Side-chain replacements in a nanobody against EspG

The target is the ESX secretion-associated protein EspG from Nocardia: MSESWALTDLEFKVLCDEYRQGEVPDPFTFTSRTRMADDYAFEVSETRRAMRTRFGGELGGFGGALAKPDIVVTLQAWDDQDFDNPKARTRAYAIRQRARGFVVTQRPGETMDHSGGFDIVGCDPRALADTVLGLVPFARAGRLPDMPIPDPAVVTDRGHGPGLSFISDNDDDYSSAYTATFLNTPATGTGYVQVTQGRSKFGPRGIVEMGLLWRDLPDDGRYVIPLGQPEPSATAMGTKRMIEWVDEQVAVVVARLDRNMETEE

The starting nanobody, numbered sequentially along its chain: EVQLVESGGGLVQPGRSLTLSCAASGFTFVISFLGWYRQAPGKQRELVAAIQLRIRSYADSVKGRFTISRDNAKNSIYLQMNSLRPEDTALYYCARLRPSYSYNEALYWGQGTQVTVSS

A model of the two together, with the target as the first chain:
């Protein structure tokens, strides 16, 4: 049996004040509707008091998970052709802490920067990937072969010429026709999913993060591009394989957390 | 290392035009969300325009006056600012966004370039 809580935008911000030093996590947005700082401080104080009565201060352990997650899975999805419509935007933040799982979703507000509130659902920590990716339309894998994505961060000094003499100036080596088609085709759905290590005894340098940007092509299917890698390729990958991929990254993070025999006090 | 270097700011009269440039390095430029934010004194930083592949997005206050563009060969984005108004006065930042953007947050910021619109 999973518990759920529906919070107003300010109630969720108050949790972030308490457990995240005031920072609302990506991909969420929050903008106060209160103009005066003193009025805002009063509303925060009253909201905090009311939440203790309404929720008993527990939320099934969500506060602790928000403060000290083991693993975070984030997702945002949008419609390229309706990009600035808040109602066409999916925003989710999922947490695993020990044996607990939570998935938070943002309800759309009146603008892209406002929130209409947040829904928190408790879940089995082994079901985070399935729950998070279930928030967006199912898609099958696309049919095109792997497509290298141009990556100008890979430095070659083109200013003084290549180190090799070319017999031909043909630059079609890497399925360039498929890549150009992929990049130029309007997507029917786009988004990303990201797995982040929640903490490390080695500080921020010990945090790993892995992610996929996806694009759904009309009359074809879904393709993903790994985030944060040099020379990435777009590869065909449907929803089922993406769930497995996220589960695999979660397992990588779990292994890292266990490796040092370190026990959180 | 991610670097974002803005240029092209200055003092201009109302109704005139200005082009901002941002050179980017240290990440996969072609698929990245990039954008321009601005911050007027005493105000929060706000998104002005964002670009990714075929997507262009603009704040309501600049639609029809500002145009964002990119040059993949130069790893650069631009902000063409037409019909400038005094309320466009701000420090303009180039920014790299997460694979989709958040109107209030960016992954990396440039140093900013000042635009002042006054008589």
């Amino acid at each position: 049996m999973s518990e759920s809580w529906a919070l107003t935008d300010l109630e969720f911000k108050v949790l972030c004040d308490e457990y995240r030093q005031g920072e609302v996590p990506d991909p969420f947005t929050f903008t106060s509707r209160t103009r005066m700082a003193d009025d805002y401080a009063f509303e925060v104080s009253e909201t905090r008091r009311a939440m203790r009565t309404r929720f008993g201060g527990e939320l099934g352990g969500f506060g602790g998970a928000l403060a000290k997650p083991d693993i975070v899975v984030t997702l945002q999805a949008w419609d390229d052709q309706d990009f600035d419509n808040p109602k066409a935007r999916t925003r989710a933040y999922a947490i695993r802490q020990r044996a607990r799982g939570f998935v938070v979703t943002q309800r759309p507000g009146e603008t892209m920067d406002h929130s209409g509130g947040f829904d928190i659902v408790g879940c089995d920590p082994r079901a985070l990937a399935d729950t998070v990716l279930g928030l967006v339309p199912f898609a099958r894998a696309g049919r095109l072969p792997d497509m290298p994505i141009p990556d100008p961060a890979v430095v070659t000094d083109r200013g003084h010429g290549p180190g090799l003499s070319f017999i031909s100036d043909n630059d079609d080596d890497y399925s360039s026709a498929y890549t150009a088609t992929f990049l130029n085709t309007p997507a029917t759905g786009t988004g990303y999913v990201q797995v982040t290590q929640g903490r490390s005894k080695f500080g921020p340098r010990g945090i790993v993060e892995m992610g996929l940007l996806w694009r759904d092509l009309p009359d074809d299917g879904r393709y993903v591009i790994p985030l944060g890698q040099p020379e990435p390729s777009a590869t065909a990958m449907g929803t089922k394989r993406m769930i497995e991929w996220v589960d695999e990254q979660v397992a990588v993070v779990v292994a890292r957390l266990d490796r040092n025999m370190e026990t959180e006090e | 290392e991610v670097q974002l270097v803005e240029s092209g700011g200055g003092l201009v009269q109302p109704g005139r035009s200005l082009t901002l440039s941002c050179a980017a390095s240290g990440f996969t430029f072609v698929i990245s969300f990039l954008g321009w934010y601005r911050q007027a004194p005493g105000k929060q930083r706000e998104l002005v325009a964002a670009i990714q592949l075929r997507i262009r997005s603009y704040a309501d206050s600049v639609k029809g006056r500002f145009t964002i563009s990119r040059d993949n060969a130069k790893n650069s984005i631009y902000l063409q600012m037409n019909s400038l108004r005094p309320e466009d006065t701000a420090l303009y930042y180039c920014a790299r966004l997460r694979p989709s953007y958040s109107y209030n947050e960016a992954l990396y910021w440039g140093q900013g370039t000042q635009v002042t619109v006054s008589s």

Nothing here has been measured; every structure and outcome is a computed prediction.

What does arginine do in place of the binder's Tyr103? The predicted effect is large and positive. The tyrosine, in CDR3, hydrogen-bonds to target Asp84 and rests against Met112, whereas arginine forms a salt bridge with target Asp113. Pairing charges on this loop is probably worth more than the contacts given up. This design becomes the parent sequence, on which further replacements are made.

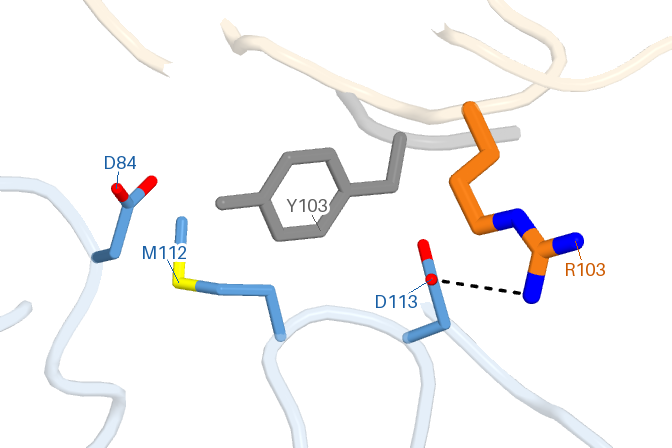
Arginine (orange) in place of Tyr103 (gray), with target Asp84, Met112 and Asp113 in blue. Here and below, any dashes link polar atoms that lie close in one sampled model; the description keeps to bonds found in a majority of the models.

How about isoleucine in place of Gln52, in the binder's CDR2? Predicted binding is stronger. Glutamine only grazes target Trp78 and Leu213, while isoleucine lies against target Phe83. A nonpolar side chain seems to suit these greasy surroundings better than an amide, and it joins the parent sequence.

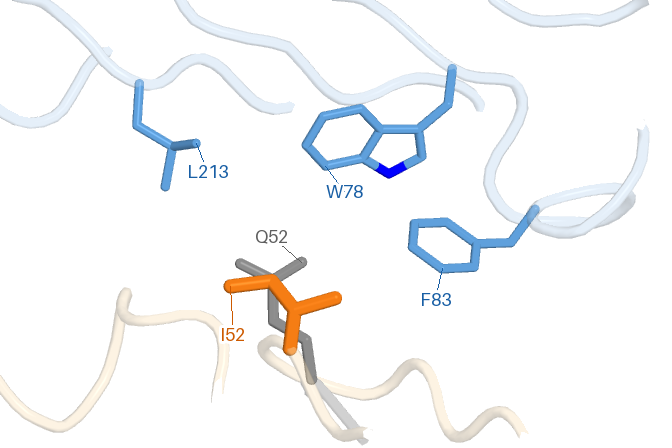
Isoleucine in place of Gln52, with target Trp78, Phe83 and Leu213.

What if the binder has tryptophan in place of Ile52, glutamine in place of Leu53 and tyrosine in place of Arg54? This is a far poorer predicted binder. Tryptophan reaches more of the target, adding Trp78, Thr190 and Leu213, and tyrosine still hydrogen-bonds to target Asn184. However, position 53 loosens against target Arg215, and position 54 leaves target Pro186. No single replacement can be blamed, but extra contacts evidently do not guarantee a gain.

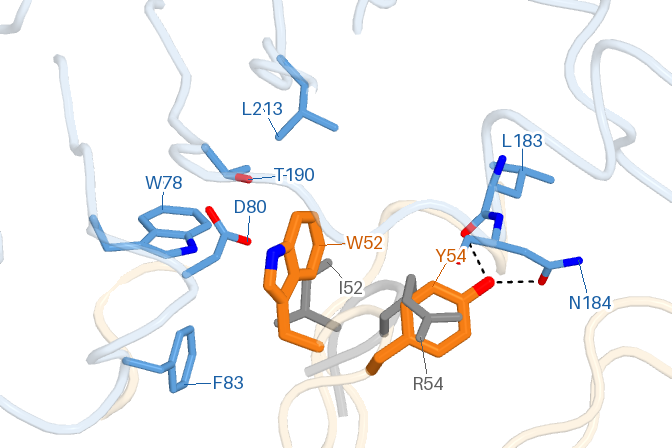
Tyrosine in place of Arg54 and tryptophan in place of Ile52, with target Trp78, Phe83, Leu183 and Asn184.

How does the binder fare with threonine in place of Ile31 and glycine in place of both Arg98 and Ser102? The combination is predicted to be very damaging. Position 31 trades target Leu213 and Ile225 for Leu227, the salt bridge from Arg98 to target Asp26 disappears, and the nanobody shifts. Position 102 hardly meets the target either way. Two glycines may also make CDR3 too flexible.

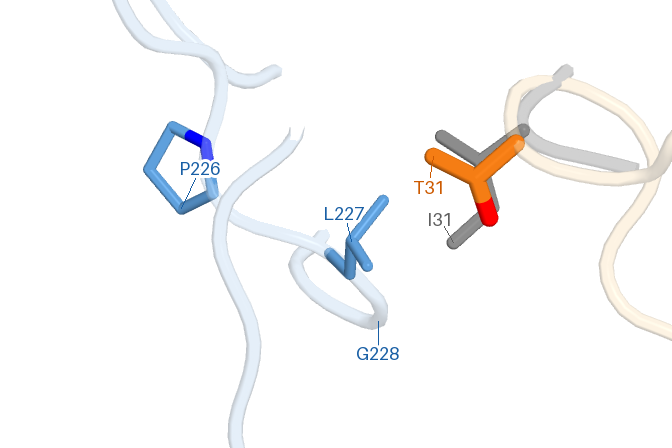
Threonine in place of Ile31, with the old binder overlaid on the new pose, beside target Pro226, Leu227 and Gly228.

What follows from valine in place of the binder's Phe27, glutamate in place of Arg98 and glutamine in place of Pro99? Predicted binding is much weaker. Position 27 has no lasting target contact before or after, and Gln99 keeps proline's contacts with target Gln76 and Tyr192. Suspicion therefore falls on Glu98, which puts a negative charge beside target Asp26 where a salt bridge used to be, though this design does not isolate it.

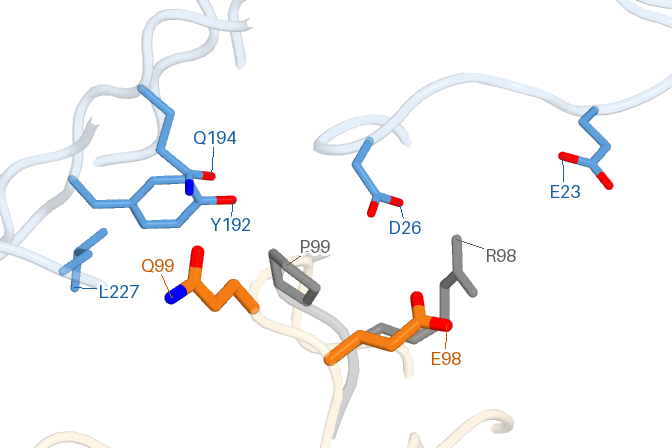
Glutamine in place of Pro99 and glutamate in place of Arg98, with target Asp26 and Tyr192.

And tyrosine in place of the binder's Ser57? Here the predicted effect is strongly negative. Serine sits against target Phe83 and hydrogen-bonds to Asp84. Tyrosine touches both but loses the bond, and the binder moves, taking its Val30 off target Pro150. The site appears to have room for a small hydroxyl side chain but not for a ring.

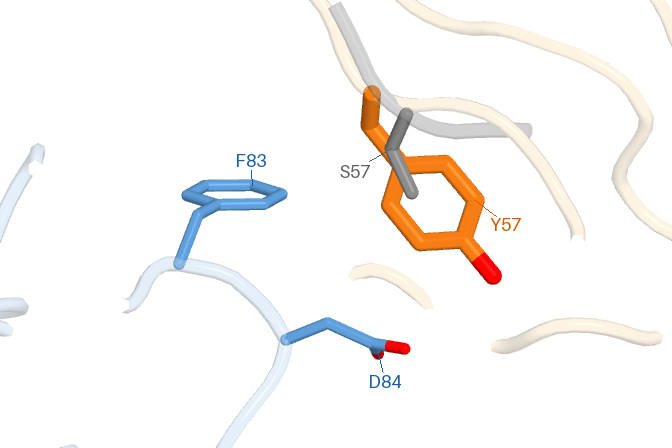
Tyrosine in place of Ser57, with target Phe83 and Asp84.

What happens in CDR3 with histidine in place of Arg98, leucine in place of Ser100 and histidine in place of Ser102? The result is a better predicted binder. It gives up the Arg98 salt bridge to target Asp26, along with Ser100's hydrogen bonds to target Asp26 and Arg91. In an altered pose, Leu100 settles onto the target's strands at Thr74, Leu75, Gln76, Tyr192 and Gln194, His98 meets target Tyr192, and His102 meets target Thr29. Covering this surface plausibly outweighs polar bonds for which water competes. All three replacements enter the parent sequence.

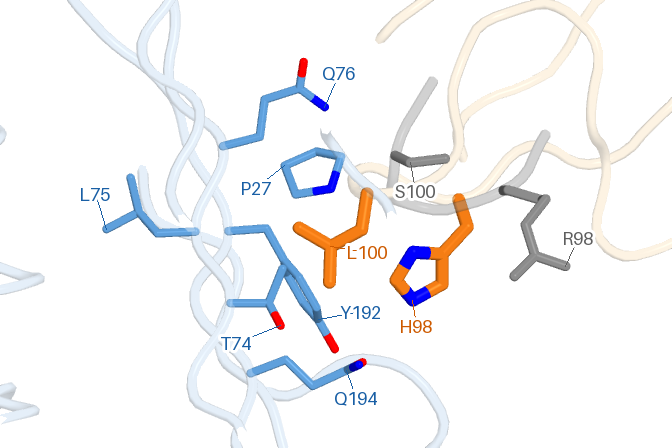
Leucine in place of Ser100 and histidine in place of Arg98, with the old binder overlaid on the new pose, near target Thr74, Gln76 and Tyr192.

What, then, of serine in place of the binder's Leu100, with both histidines kept? Predicted binding becomes far weaker. Serine returns to target Asp26, Pro27 and Arg91, leaving the strand surface, and binder His98 loses target Tyr192. This single replacement shows that leucine matters greatly in this background, perhaps because it also holds its neighbors in position.

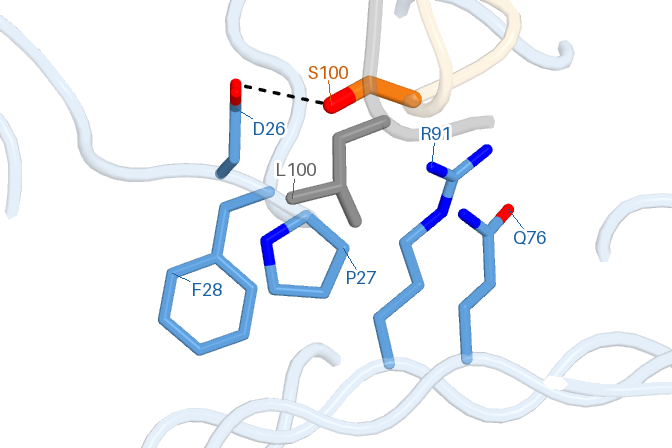
Serine in place of Leu100, with the old binder overlaid on the new pose, near target Asp26, Pro27 and Arg91.

How does glutamine do in place of the binder's His98? It is predicted to be highly damaging. Histidine leans on target Tyr192, but glutamine finds no stable partner. The binder shifts, and its Pro99 loses both a backbone hydrogen bond to target Gln76 and contact with target Leu227. The flat ring may brace the loop in a way a flexible amide cannot.

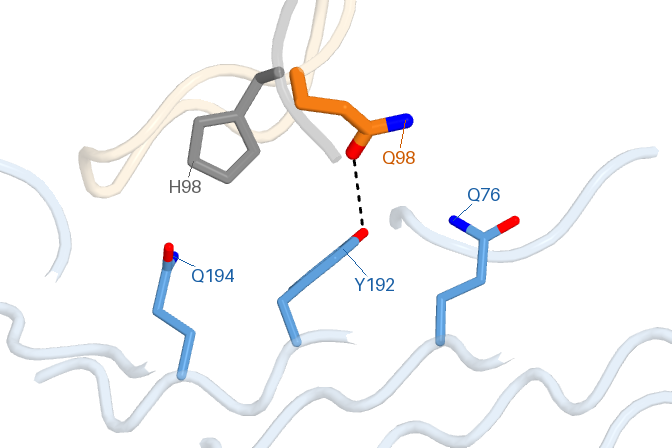
Glutamine in place of His98, with target Gln76, Tyr192 and Gln194.

What if CDR3 carries asparagine in place of His98, serine in place of Pro99 and glutamate in place of Tyr101? The predicted effect is sharply negative. In the parent sequence, His98 and Pro99 both lie against target Tyr192, and Tyr101 just brushes target Asp26. The new design cannot be placed reliably on the target, so there are no new contacts to explain the result.

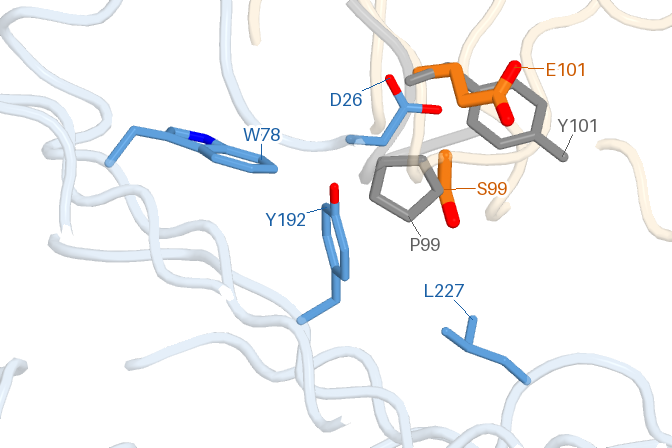
Serine in place of Pro99 and glutamate in place of Tyr101, with target Asp26, Tyr192 and Leu227.

Where does the binder stand with serine in place of Leu100, lysine in place of His102 and aspartate in place of Glu105? It is a poorer predicted binder than the parent sequence. Lys102 forms a salt bridge with target Asp26, and position 105 no longer holds a like charge near that residue. Yet Ser100 again leaves the target's strands, and the improved charge pairing apparently cannot make up for that.

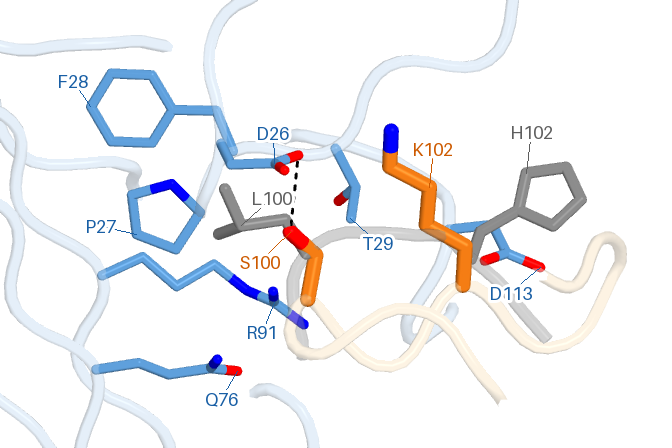
Serine in place of Leu100 and lysine in place of His102, with the old binder overlaid on the new pose, near target Asp26, Pro27, Thr29 and Arg91.

What comes of methionine in place of the binder's Ile52, phenylalanine in place of Arg54 and valine in place of Glu105? Much weaker binding is predicted. The design removes the isoleucine beside target Phe83 and the arginine along target Asn184 and Pro186, as well as the acid near target Asp26. No trustworthy arrangement of the complex emerges, so the cause stays open.

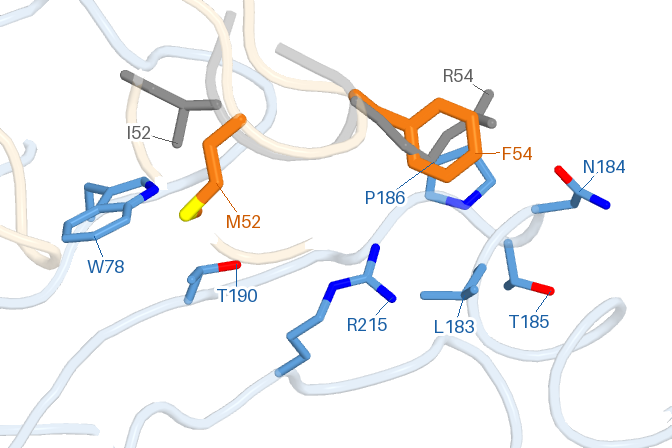
Phenylalanine in place of Arg54 and methionine in place of Ile52, with target Trp78, Asn184 and Pro186.

How about valine in place of the binder's Ile31, proline in place of Ile55 and alanine in place of Pro99? Together they are predicted to be severely damaging. Val31 keeps target Ile225 but loses Ile149 and Leu227, Ala99 scarcely reaches target Tyr192, and binder Leu100 slips off target Thr74 and Leu75. Pro55 retains the contacts with target Asp80 and Phe83. Trimming side chains at 31 and 99 likely loosens the fit, although their shares cannot be separated from proline's.

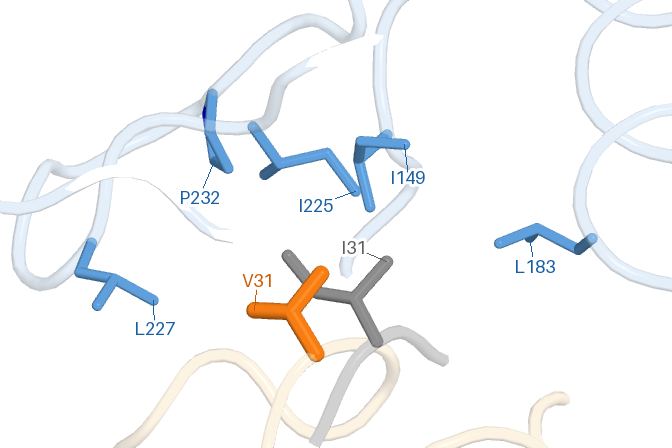
Valine in place of Ile31, with target Ile149, Ile225 and Leu227.

What does the binder make of leucine in place of Ile52, methionine in place of Ile55 and isoleucine in place of His98? The predicted effect is large and negative. Met55 and Ile98 keep their predecessors' partners, but Leu52 loses target Phe83. The pose changes, and binder Pro99 parts from target Gln76 and Leu227, as it does with Gln98. Side-chain shape may matter here as much as nonpolar character.

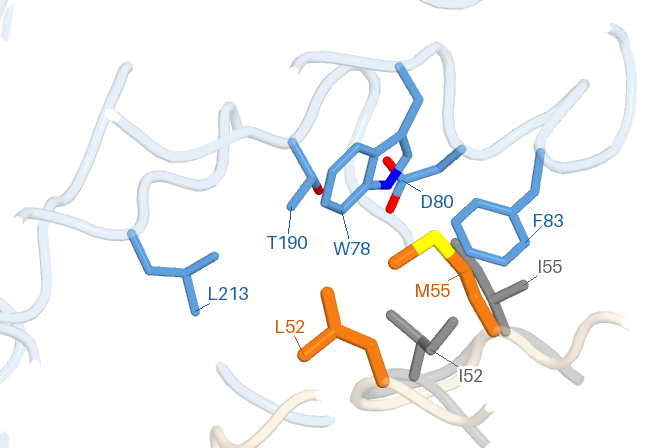
Methionine in place of Ile55 and leucine in place of Ile52, with target Trp78, Asp80 and Phe83.

The best design overall carries Ile52, His98, Leu100, His102 and Arg103, and is a far better predicted binder than the start: EVQLVESGGGLVQPGRSLTLSCAASGFTFVISFLGWYRQAPGKQRELVAAIILRIRSYADSVKGRFTISRDNAKNSIYLQMNSLRPEDTALYYCARLHPLYHRNEALYWGQGTQVTVSS

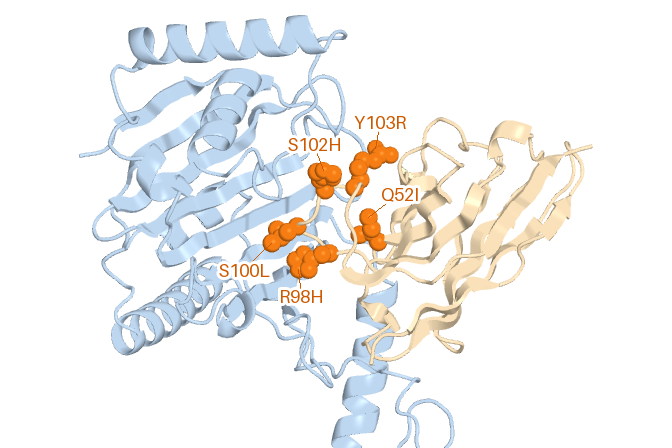
The final complex, with the target pale blue, the binder pale orange and side chains that differ from the start as orange spheres.

For this target, the predictions favor a CDR3 that fits closely against the strands around target Gln76 and Tyr192. Leucine at binder position 100 and histidine at 98 have the clearest support, with Pro99 between them supplying a backbone hydrogen bond. In CDR2 they favor a branched, nonpolar Ile52 against target Phe83 and a small Ser57 bonded to target Asp84. Arginine is preferred to tyrosine at binder position 103, although its salt bridge is not among the best design's contacts.

The binder's Ile31, Phe33, Leu53 and Ile55 add nonpolar contact, its Arg54 bonds to the backbone of target Asn184, and its His102 touches target Thr29, but none of these is tested alone. The predictions disfavor a bulky ring at binder position 57, glutamine at 98 and serine at 100. Less directly, they argue against shrinking positions 31 and 99, placing an acid at 98 beside target Asp26, or trading the close fit on the strands for a salt bridge.